The target was a DUF493 family protein from a Myxococcales bacterium, or possibly one domain of it. The nanobody's site covered a short helix near the N-terminus, its flanking loops and the edge of a β-strand, with some residues from nearer the C-terminus.

Target sequence: MTSTPTPPHPRTAPSRDALLAVHDFPGEFIIKVFGPGPEQSDFNTRAAALAREVIRDEARITTRERVTPSGAKVCVTLEMHVLTVEEVEQVYARLYTLRDLLMIL

Starting nanobody: QVQLQESGGGLVEAGGSLRLSCLGSGLFSSINRVGWFRQAPGKEREFVASIRSSDGSTNYADSVKGRFTISRDNAKNTVYLQMSSLKPEDTAVYYCAGSPFSTRPVWGQGTQVTVSS

This is the structural model for those sequences.
């Protein structure tokens, strides 16, 4: 029994060709990131900080949170004005380092 | 939530024509750009064409310019790819994709196009 289990959600960024074809650069890009709620973790803070490591201009990123009624989960919405496809790729790469990540939309 | 579904693929002789459809369900109006892609066996997926709803602008891969036409019918929640002068090298699974609400792209399941010589 040596195999590593497959993660419960995809661990890949969208492909560059799809991003270039169906998004505008510069333009809006929105990522919804799901993880444990703020009563169990600092996931919300870590997710927002990772995105801000890439989108360093505070005028180009707004973060919002929605917590489930039970408090068990949080959705962090990253509303970005991205200049290049590379910024999107770098944000996804950073977000996939979150060990407690449940899902990214 | 938005789902995309391709249809219209099939077997066609070289020089022939097919029209592919990309039907959107849910909030299709949230998708500003729809793109067509194709993937032949053993090859990387490649861009074919795209259309932007807001201004109707289109973009085509060099390999299909003059032969393929993309169009959008918002009343039917459908984007079409009219393919003509088909060649054996156009043989592939064709996919559509779009970006609802400026989020990561969603994909259809694909439709097979086979062009016989």
């Amino acid at each position: 029994m040596t195999s590593t289990p497959t993660p419960p959600h995809p661990r890949t960024a969208p492909s560059r060709d799809a991003l270039l074809a169906v998004h505008d650069f510069p333009g809006e890009f929105i990522i919804k990131v799901f993880g444990p709620g703020p009563e169990q973790s600092d996931f919300n803070t870590r997710a927002a900080a990772l995105a801000r490591e890439v989108i360093r201009d505070e005028a180009r990123i707004t973060t919002r949170e929605r917590v489930t009624p039970s408090g068990a989960k949080v959705c962090v919405t990253l509303e970005m004005h991205v200049l290049t496809v590379e910024e999107v790729e770098q944000v996804y790469a950073r977000l996939y380092t979150l060990r407690d990540l449940l899902m990214i939309l | 939530q938005v789902q995309l579904q391709e249809s219209g693929g099939g077997l066609v002789e070289a020089g022939g024509s097919l029209r592919l459809s990309c039907l959107g369900s849910g909030l299709f109006s949230s998708i500003n750009r729809v793109g067509w892609f194709r993937q032949a066996p053993g090859k990387e997926r490649e861009f074919v064409a795209s259309i932007r709803s807001s201004d109707g602008s289109t973009n085509y891969a060099d390999s299909v310019k003059g032969r393929f036409t993309i169009s959008r019918d918002n009343a039917k929640n459908t984007v079409y790819l009219q393919m003509s002068s088909l060649k054996p090298e156009d043989t592939a699974v064709y996919y559509c994709a779009g970006s609802p609400f400026s989020t990561r792209p969603v994909w259809g399941q694909g439709t097979q196009v086979t062009v016989s010589s």

Every structure and every effect on binding described here was a computational prediction, not a measurement. Numbering ran sequentially along each chain, without an antibody scheme. Each mutant was built on and compared with the template, the best nanobody up to that point.

In the starting design, framework residues F37, F47 and W107 lay against the target's helix, between D17 and A21. R33 in CDR1 and R52 in CDR2 formed salt bridges with target D24. CDR3 made backbone hydrogen bonds with target H23 and I30 and reached across to target P14, Y92 and L105.

R52N/R104Q/P105G replaced the R52 salt bridge, an arginine that hydrogen-bonded to target T12 and Y96 and lay against P14, Y92 and L105, and a proline resting on target P14, A18 and V22. The predicted loss was large, and no reliable pose emerged. Removing positive charge while loosening CDR3 was a plausible cause, though the mutations could not be separated.

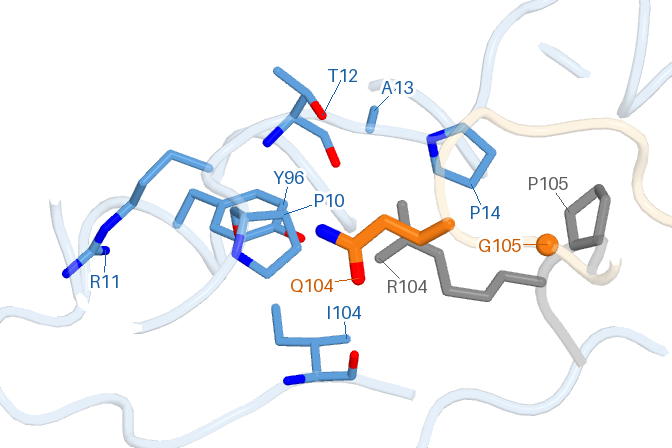
R104Q and P105G overlaid on the template's pose near target T12, P14 and Y96, with old side chains gray, new ones orange and target residues blue. Each close-up shows one of several predicted models, with close polar atoms joined by dashes; some don't hold up in repeat predictions, and the text doesn't count them.

In R33K/T103L, the old arginine had touched target V22, H23 and D24, and the threonine target H23 and I30. The mutant was predicted to bind more tightly and became the template. K33 kept the D24 salt bridge and hydrogen-bonded to the backbone of target A21, while L103 kept its backbone bond and also reached target K32. Leucine probably covered the strand's nonpolar surface better, but either mutation could have supplied the gain.

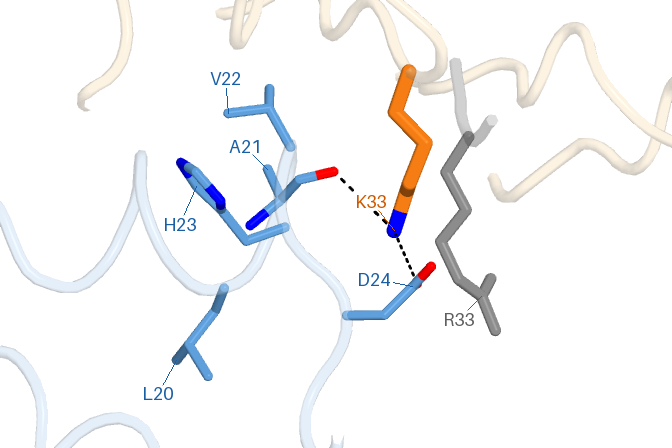
R33K beside target A21, V22, H23 and D24.

F101L/R104F changed a phenylalanine that grazed target I30 and the arginine bonded to the backbone of target T12. This was expected to reduce affinity greatly, and the mutant could not be placed with confidence. Phenylalanine offered bulk at 104 but no side-chain hydrogen bond, which may have mattered.

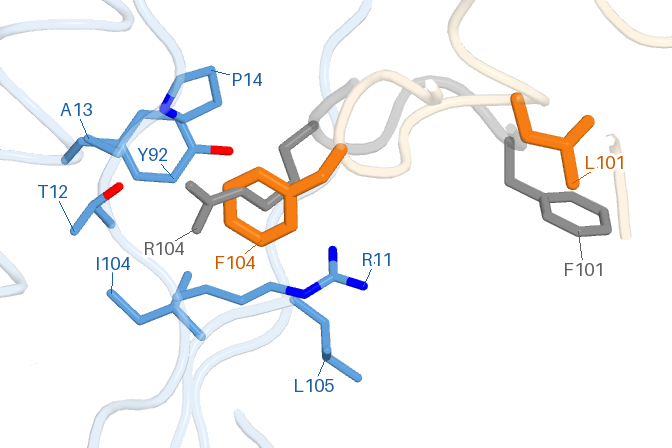
R104F and F101L with target T12, P14, Y92 and L105.

N32K/S99A altered an asparagine with no stable contact and a serine hydrogen-bonded to target H23. Predicted binding was about the same, so the template stayed. The new lysine brushed target E28, and A99 sat against target V22 and H23, perhaps offsetting the lost bond.

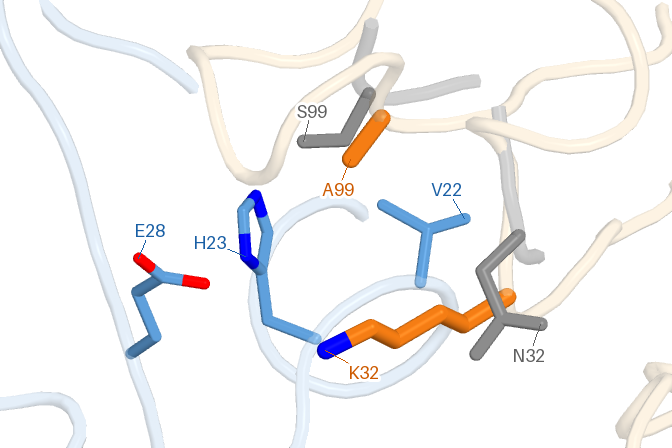
S99A and N32K near target V22, H23 and E28.

R52H/F101Y concerned the CDR2 salt bridge to target D24 and the marginal contact with target I30. It was predicted to weaken binding. Y101 still only grazed I30, while H52 made a hydrogen bond in place of the salt bridge. The aspartate probably favored a full positive charge over a mostly neutral histidine.

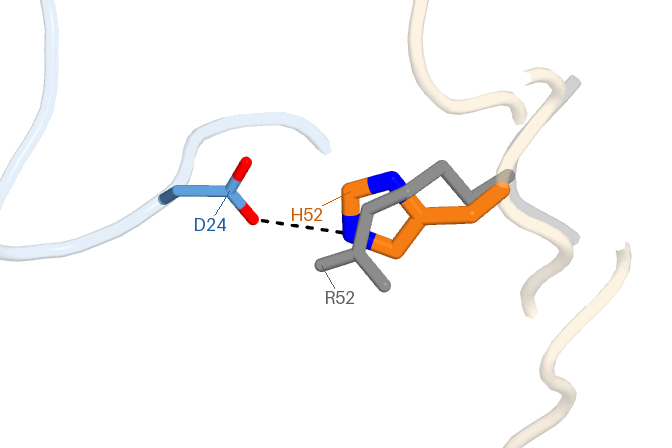
R52H facing target D24.

S102D replaced a serine that hydrogen-bonded to target E28, touched E28 and I30, and paired backbone to backbone with I30. No clear change in affinity was predicted, and it was not adopted. Aspartate lost the E28 bond but kept the rest, suggesting that the backbone pairing mattered more.

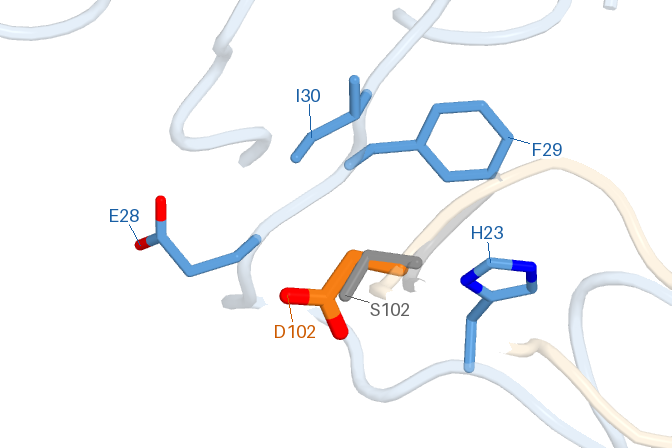
S102D alongside target E28, F29 and I30.

S99A/S102D removed both serine hydroxyls, the partners of target H23 and E28. Again the prediction was level with the template. A99 rested on target V22 and H23, and D102 stayed paired with target I30, so both side-chain hydrogen bonds appeared dispensable.

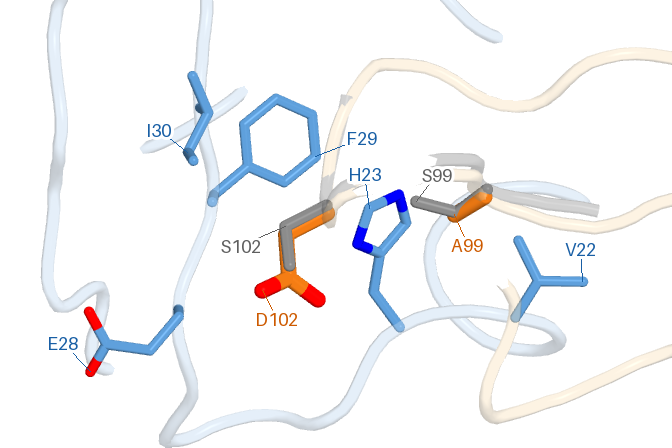
S102D and S99A with target V22, H23, E28 and I30.

S99A alone isolated the serine's bond to target H23. Expected affinity hardly moved, and the template was kept. The alanine lay against target V22 and H23, where a small nonpolar group seemed to serve as well as a hydroxyl.

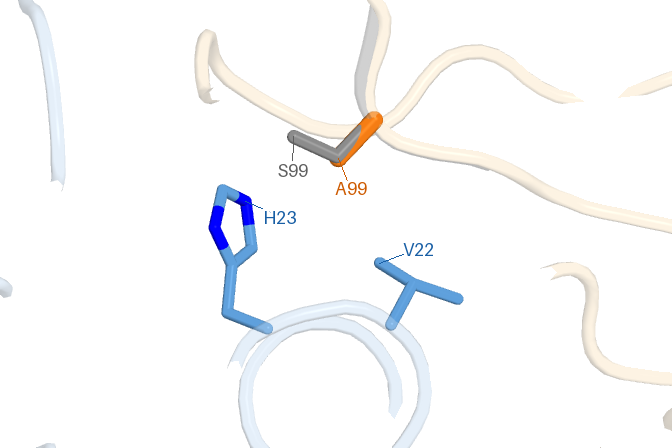
S99A against target V22 and H23.

K33R/A97P/S102D changed the lysine at target A21, V22 and D24, an alanine just touching V22, and the serine at target E28 and I30. The mutant was predicted to bind far more weakly. R33 regained its original contacts, but the pose shifted and S99 lost its bond to target H23. Since S102D alone had been neutral, suspicion fell on the restored arginine and on the proline, which could have distorted the base of CDR3.

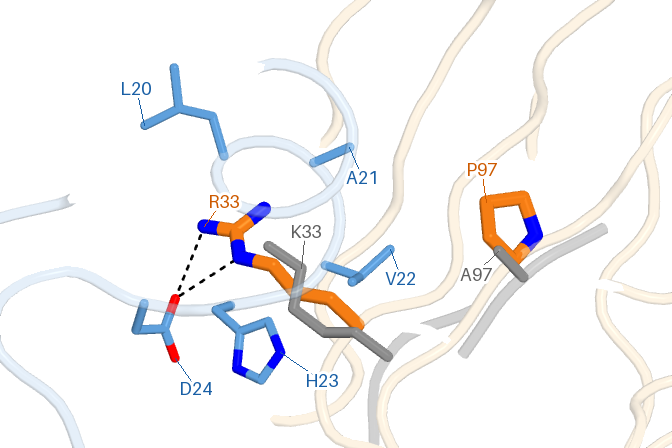
K33R and A97P near target A21, V22, H23 and D24.

S99A/S102G/L103T acted on the CDR3 residues contacting target H23, E28, I30 and K32. A large loss was predicted. G102 kept only its backbone pairing, T103 fell short of target K32, and the nanobody's P105 lost contact with target L19 and H23. With S99A neutral alone, the likely causes were a more flexible loop and thinner coverage of the strand.

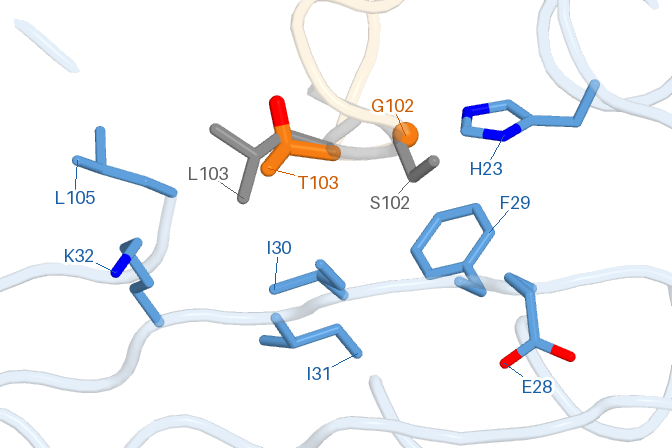
L103T and S102G along target H23, E28, I30 and K32.

S57K/F101G/R104P replaced a serine with no lasting contact, the phenylalanine skimming target I30, and the arginine spanning target T12, P14, Y92 and L105. Affinity was expected to fall steeply. K57 found no steady partner, P104 touched only target F29 and L105, and the nanobody's L103 lost its backbone bond to target H23. Glycine and proline probably reshaped CDR3, in addition to the loss of arginine's reach.

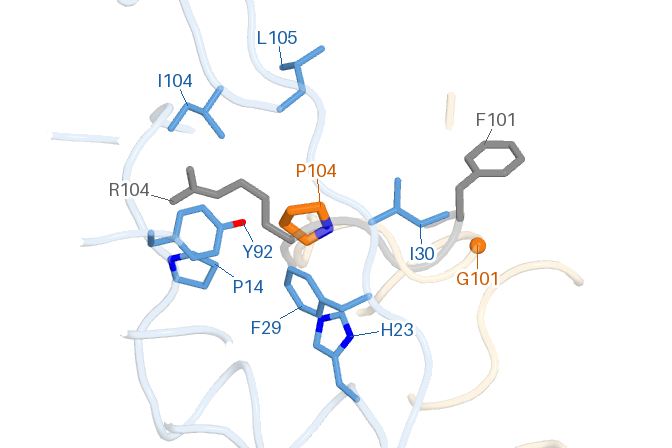
R104P and F101G with target P14, F29, I30 and L105.

In S50I/S99Y/L103D, the old residues had respectively grazed target A21, bonded to target H23, and covered target I30 and K32. These mutations were predicted to weaken binding severely and left no dependable pose. Tyrosine may have crowded the helix, and aspartate would have put a charge against a nonpolar isoleucine.

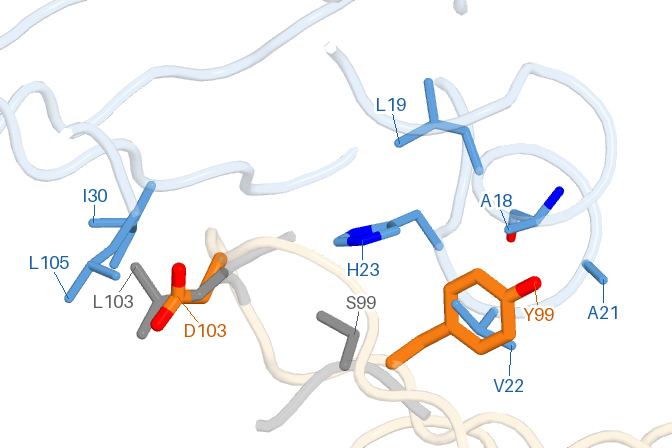
L103D and S99Y overlaid on the template's pose near target V22, H23 and I30.

S53M/S99A/S102D changed a CDR2 serine with no stable contact along with the serines at target H23 and E28. This was expected to enhance affinity, and all three mutations entered the template. A99 and D102 made the same contacts as in the neutral double mutant, which pointed to S53M as the difference. M53 had no steady contact either, so the interface did not explain the gain.

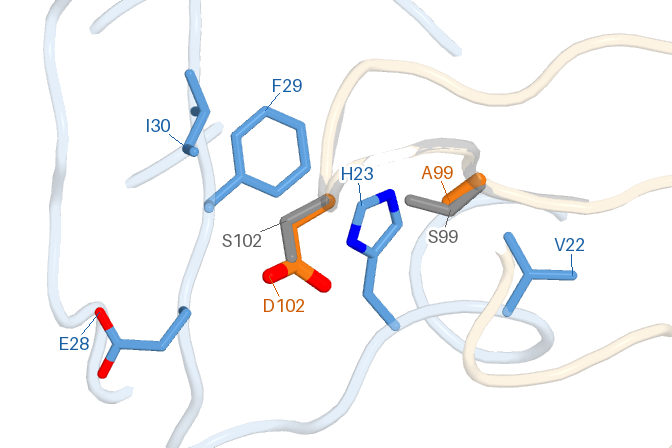
S102D and S99A beside target V22, H23, E28 and I30.

G35S added a side chain where glycine had only just met target V22. Weaker binding was predicted. Serine touched target A21 and hydrogen-bonded to its backbone, but framework F37 lost contact with target A18. Even this small addition may have kept the helix from settling against the framework.

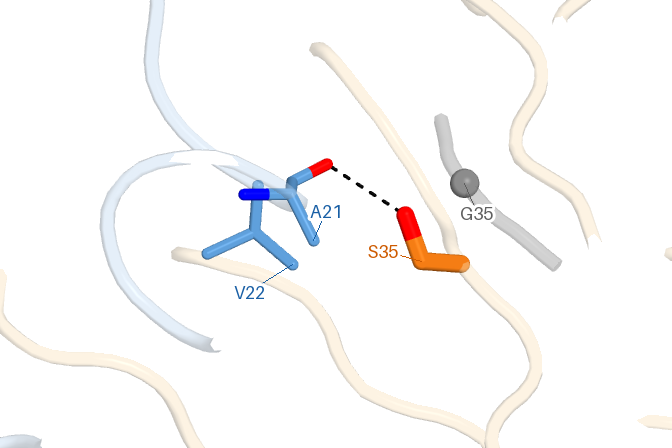
G35S next to target A21 and V22.

D102R/R104M/P105A replaced the aspartate at target E28 and I30, the arginine reaching target T12 and P14, and the proline nestled against the helix. The result was a large predicted loss. R102 kept the old contacts, but M104 held only target Y92 and L105, and A105 merely skimmed target V22. CDR1 gained contacts, while framework R45 and W107 lost theirs with target S15, D17 and A18. The grip on that end of the helix appeared to have loosened.

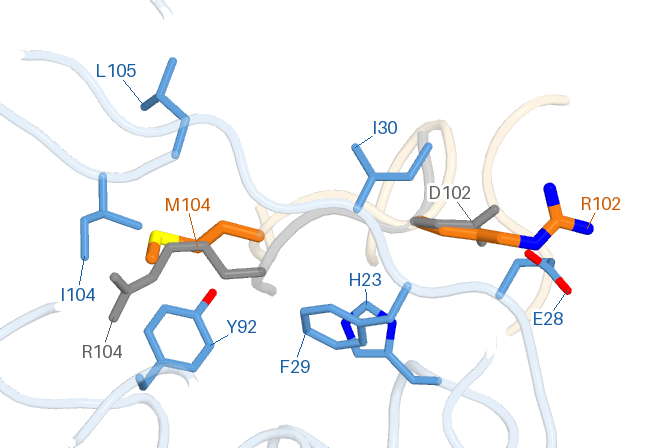
R104M and D102R with target E28, I30, Y92 and L105.

V34A/L103R/P105N altered a valine at the fringe of target V22, the leucine on target I30 and K32, and the proline on the helix. Much weaker binding was expected, and no trustworthy pose was found. Polar residues probably suited these largely nonpolar patches poorly, and arginine may have been repelled by target K32.

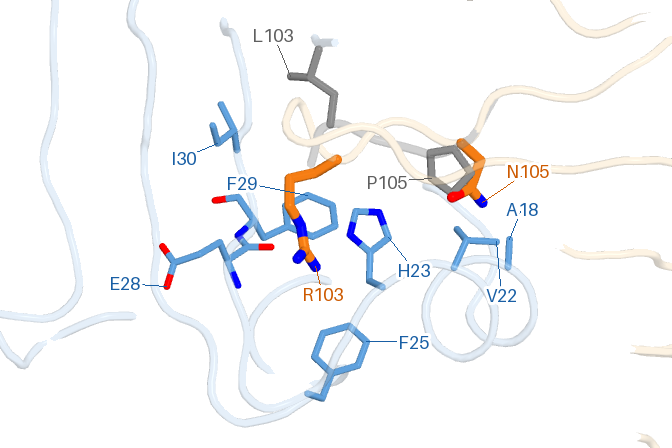
L103R and P105N overlaid on the template's pose near target A18, V22, H23 and I30.

K33N/V34I/D102K changed the lysine paired with target D24, the valine bordering target V22, and the aspartate beside target E28. The combination was predicted to reduce affinity. N33 hydrogen-bonded to target V22 and D24, I34 remained peripheral, and K102 made no salt bridge with E28. Giving up the charge pair with D24 was one likely cost.

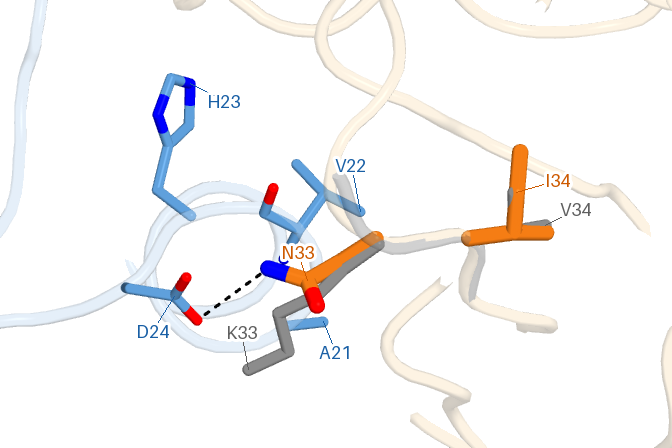
K33N and V34I near target V22 and D24, with the template overlaid on the mutant's pose.

D102A trimmed the residue that lay against target E28 and paired with the I30 backbone. This mutant was predicted to bind more weakly. Alanine kept both contacts, so they gave no explanation. A small polar residue, whether serine or aspartate, may have suited the loop better.

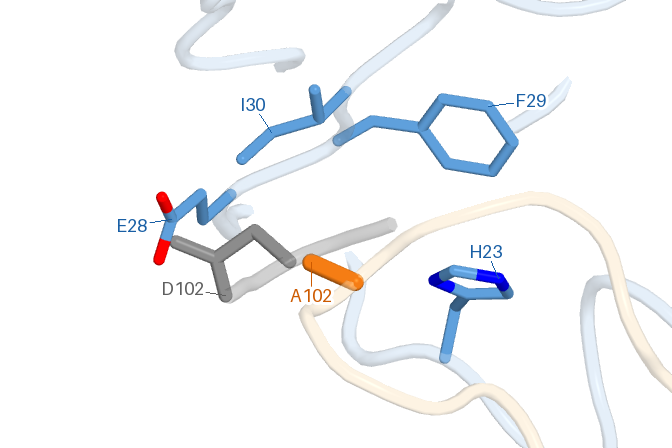
D102A beside target E28, F29 and I30.

N32K, this time alone, replaced the CDR1 asparagine that had no steady partner. It gave a predicted gain and was carried forward. The lysine made no lasting contact either. Long-range attraction to target D24 and E28 was possible, but the same mutation had shown no benefit alongside S99A on an earlier template, so any effect seemed to depend on context.

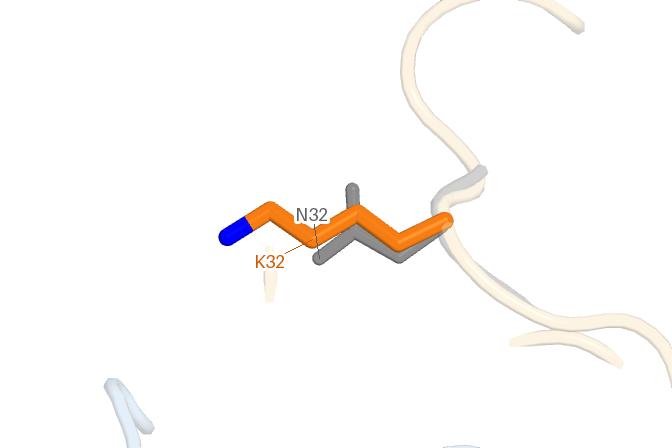
N32K with the template overlaid on the mutant's pose and no target residue near enough to draw.

The best design overall carried N32K/R33K/S53M/S99A/S102D/T103L. It was predicted to bind far more tightly than the start, with a confidently modelled interface.

Final nanobody: QVQLQESGGGLVEAGGSLRLSCLGSGLFSSIKKVGWFRQAPGKEREFVASIRMSDGSTNYADSVKGRFTISRDNAKNTVYLQMSSLKPEDTAVYYCAGAPFDLRPVWGQGTQVTVSS

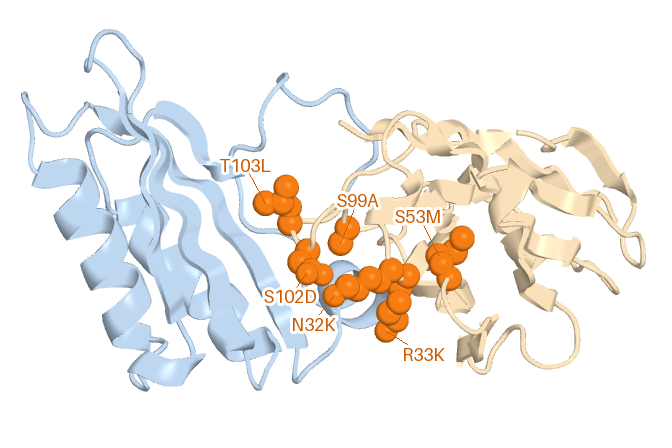
The final complex, with the target pale blue, the nanobody pale orange and side chains that differ from the start as orange spheres.

Overall, the predictions favored positive charges at nanobody positions 33 and 52 facing target D24, aromatic framework residues against the helix, and glycine at 35. In CDR3 they favored serine or alanine at 99, a small polar residue at 102 with its backbone paired to target I30, and leucine at 103 over target I30 and K32. Arginine at 104 tied together target T12, P14, Y92 and L105, and proline at 105 fitted against the helix. Every mutant that replaced either suffered a large predicted loss, although none changed one of them alone. M53 and K32 on the nanobody accompanied predicted gains without steady contacts.

The predictions argued against neutral residues opposite target D24, charge at 103, added bulk at 35 or 99, and new glycines or prolines in CDR3, though much of that evidence came from combined mutations. A new hydrogen bond did not in itself mean tighter predicted binding.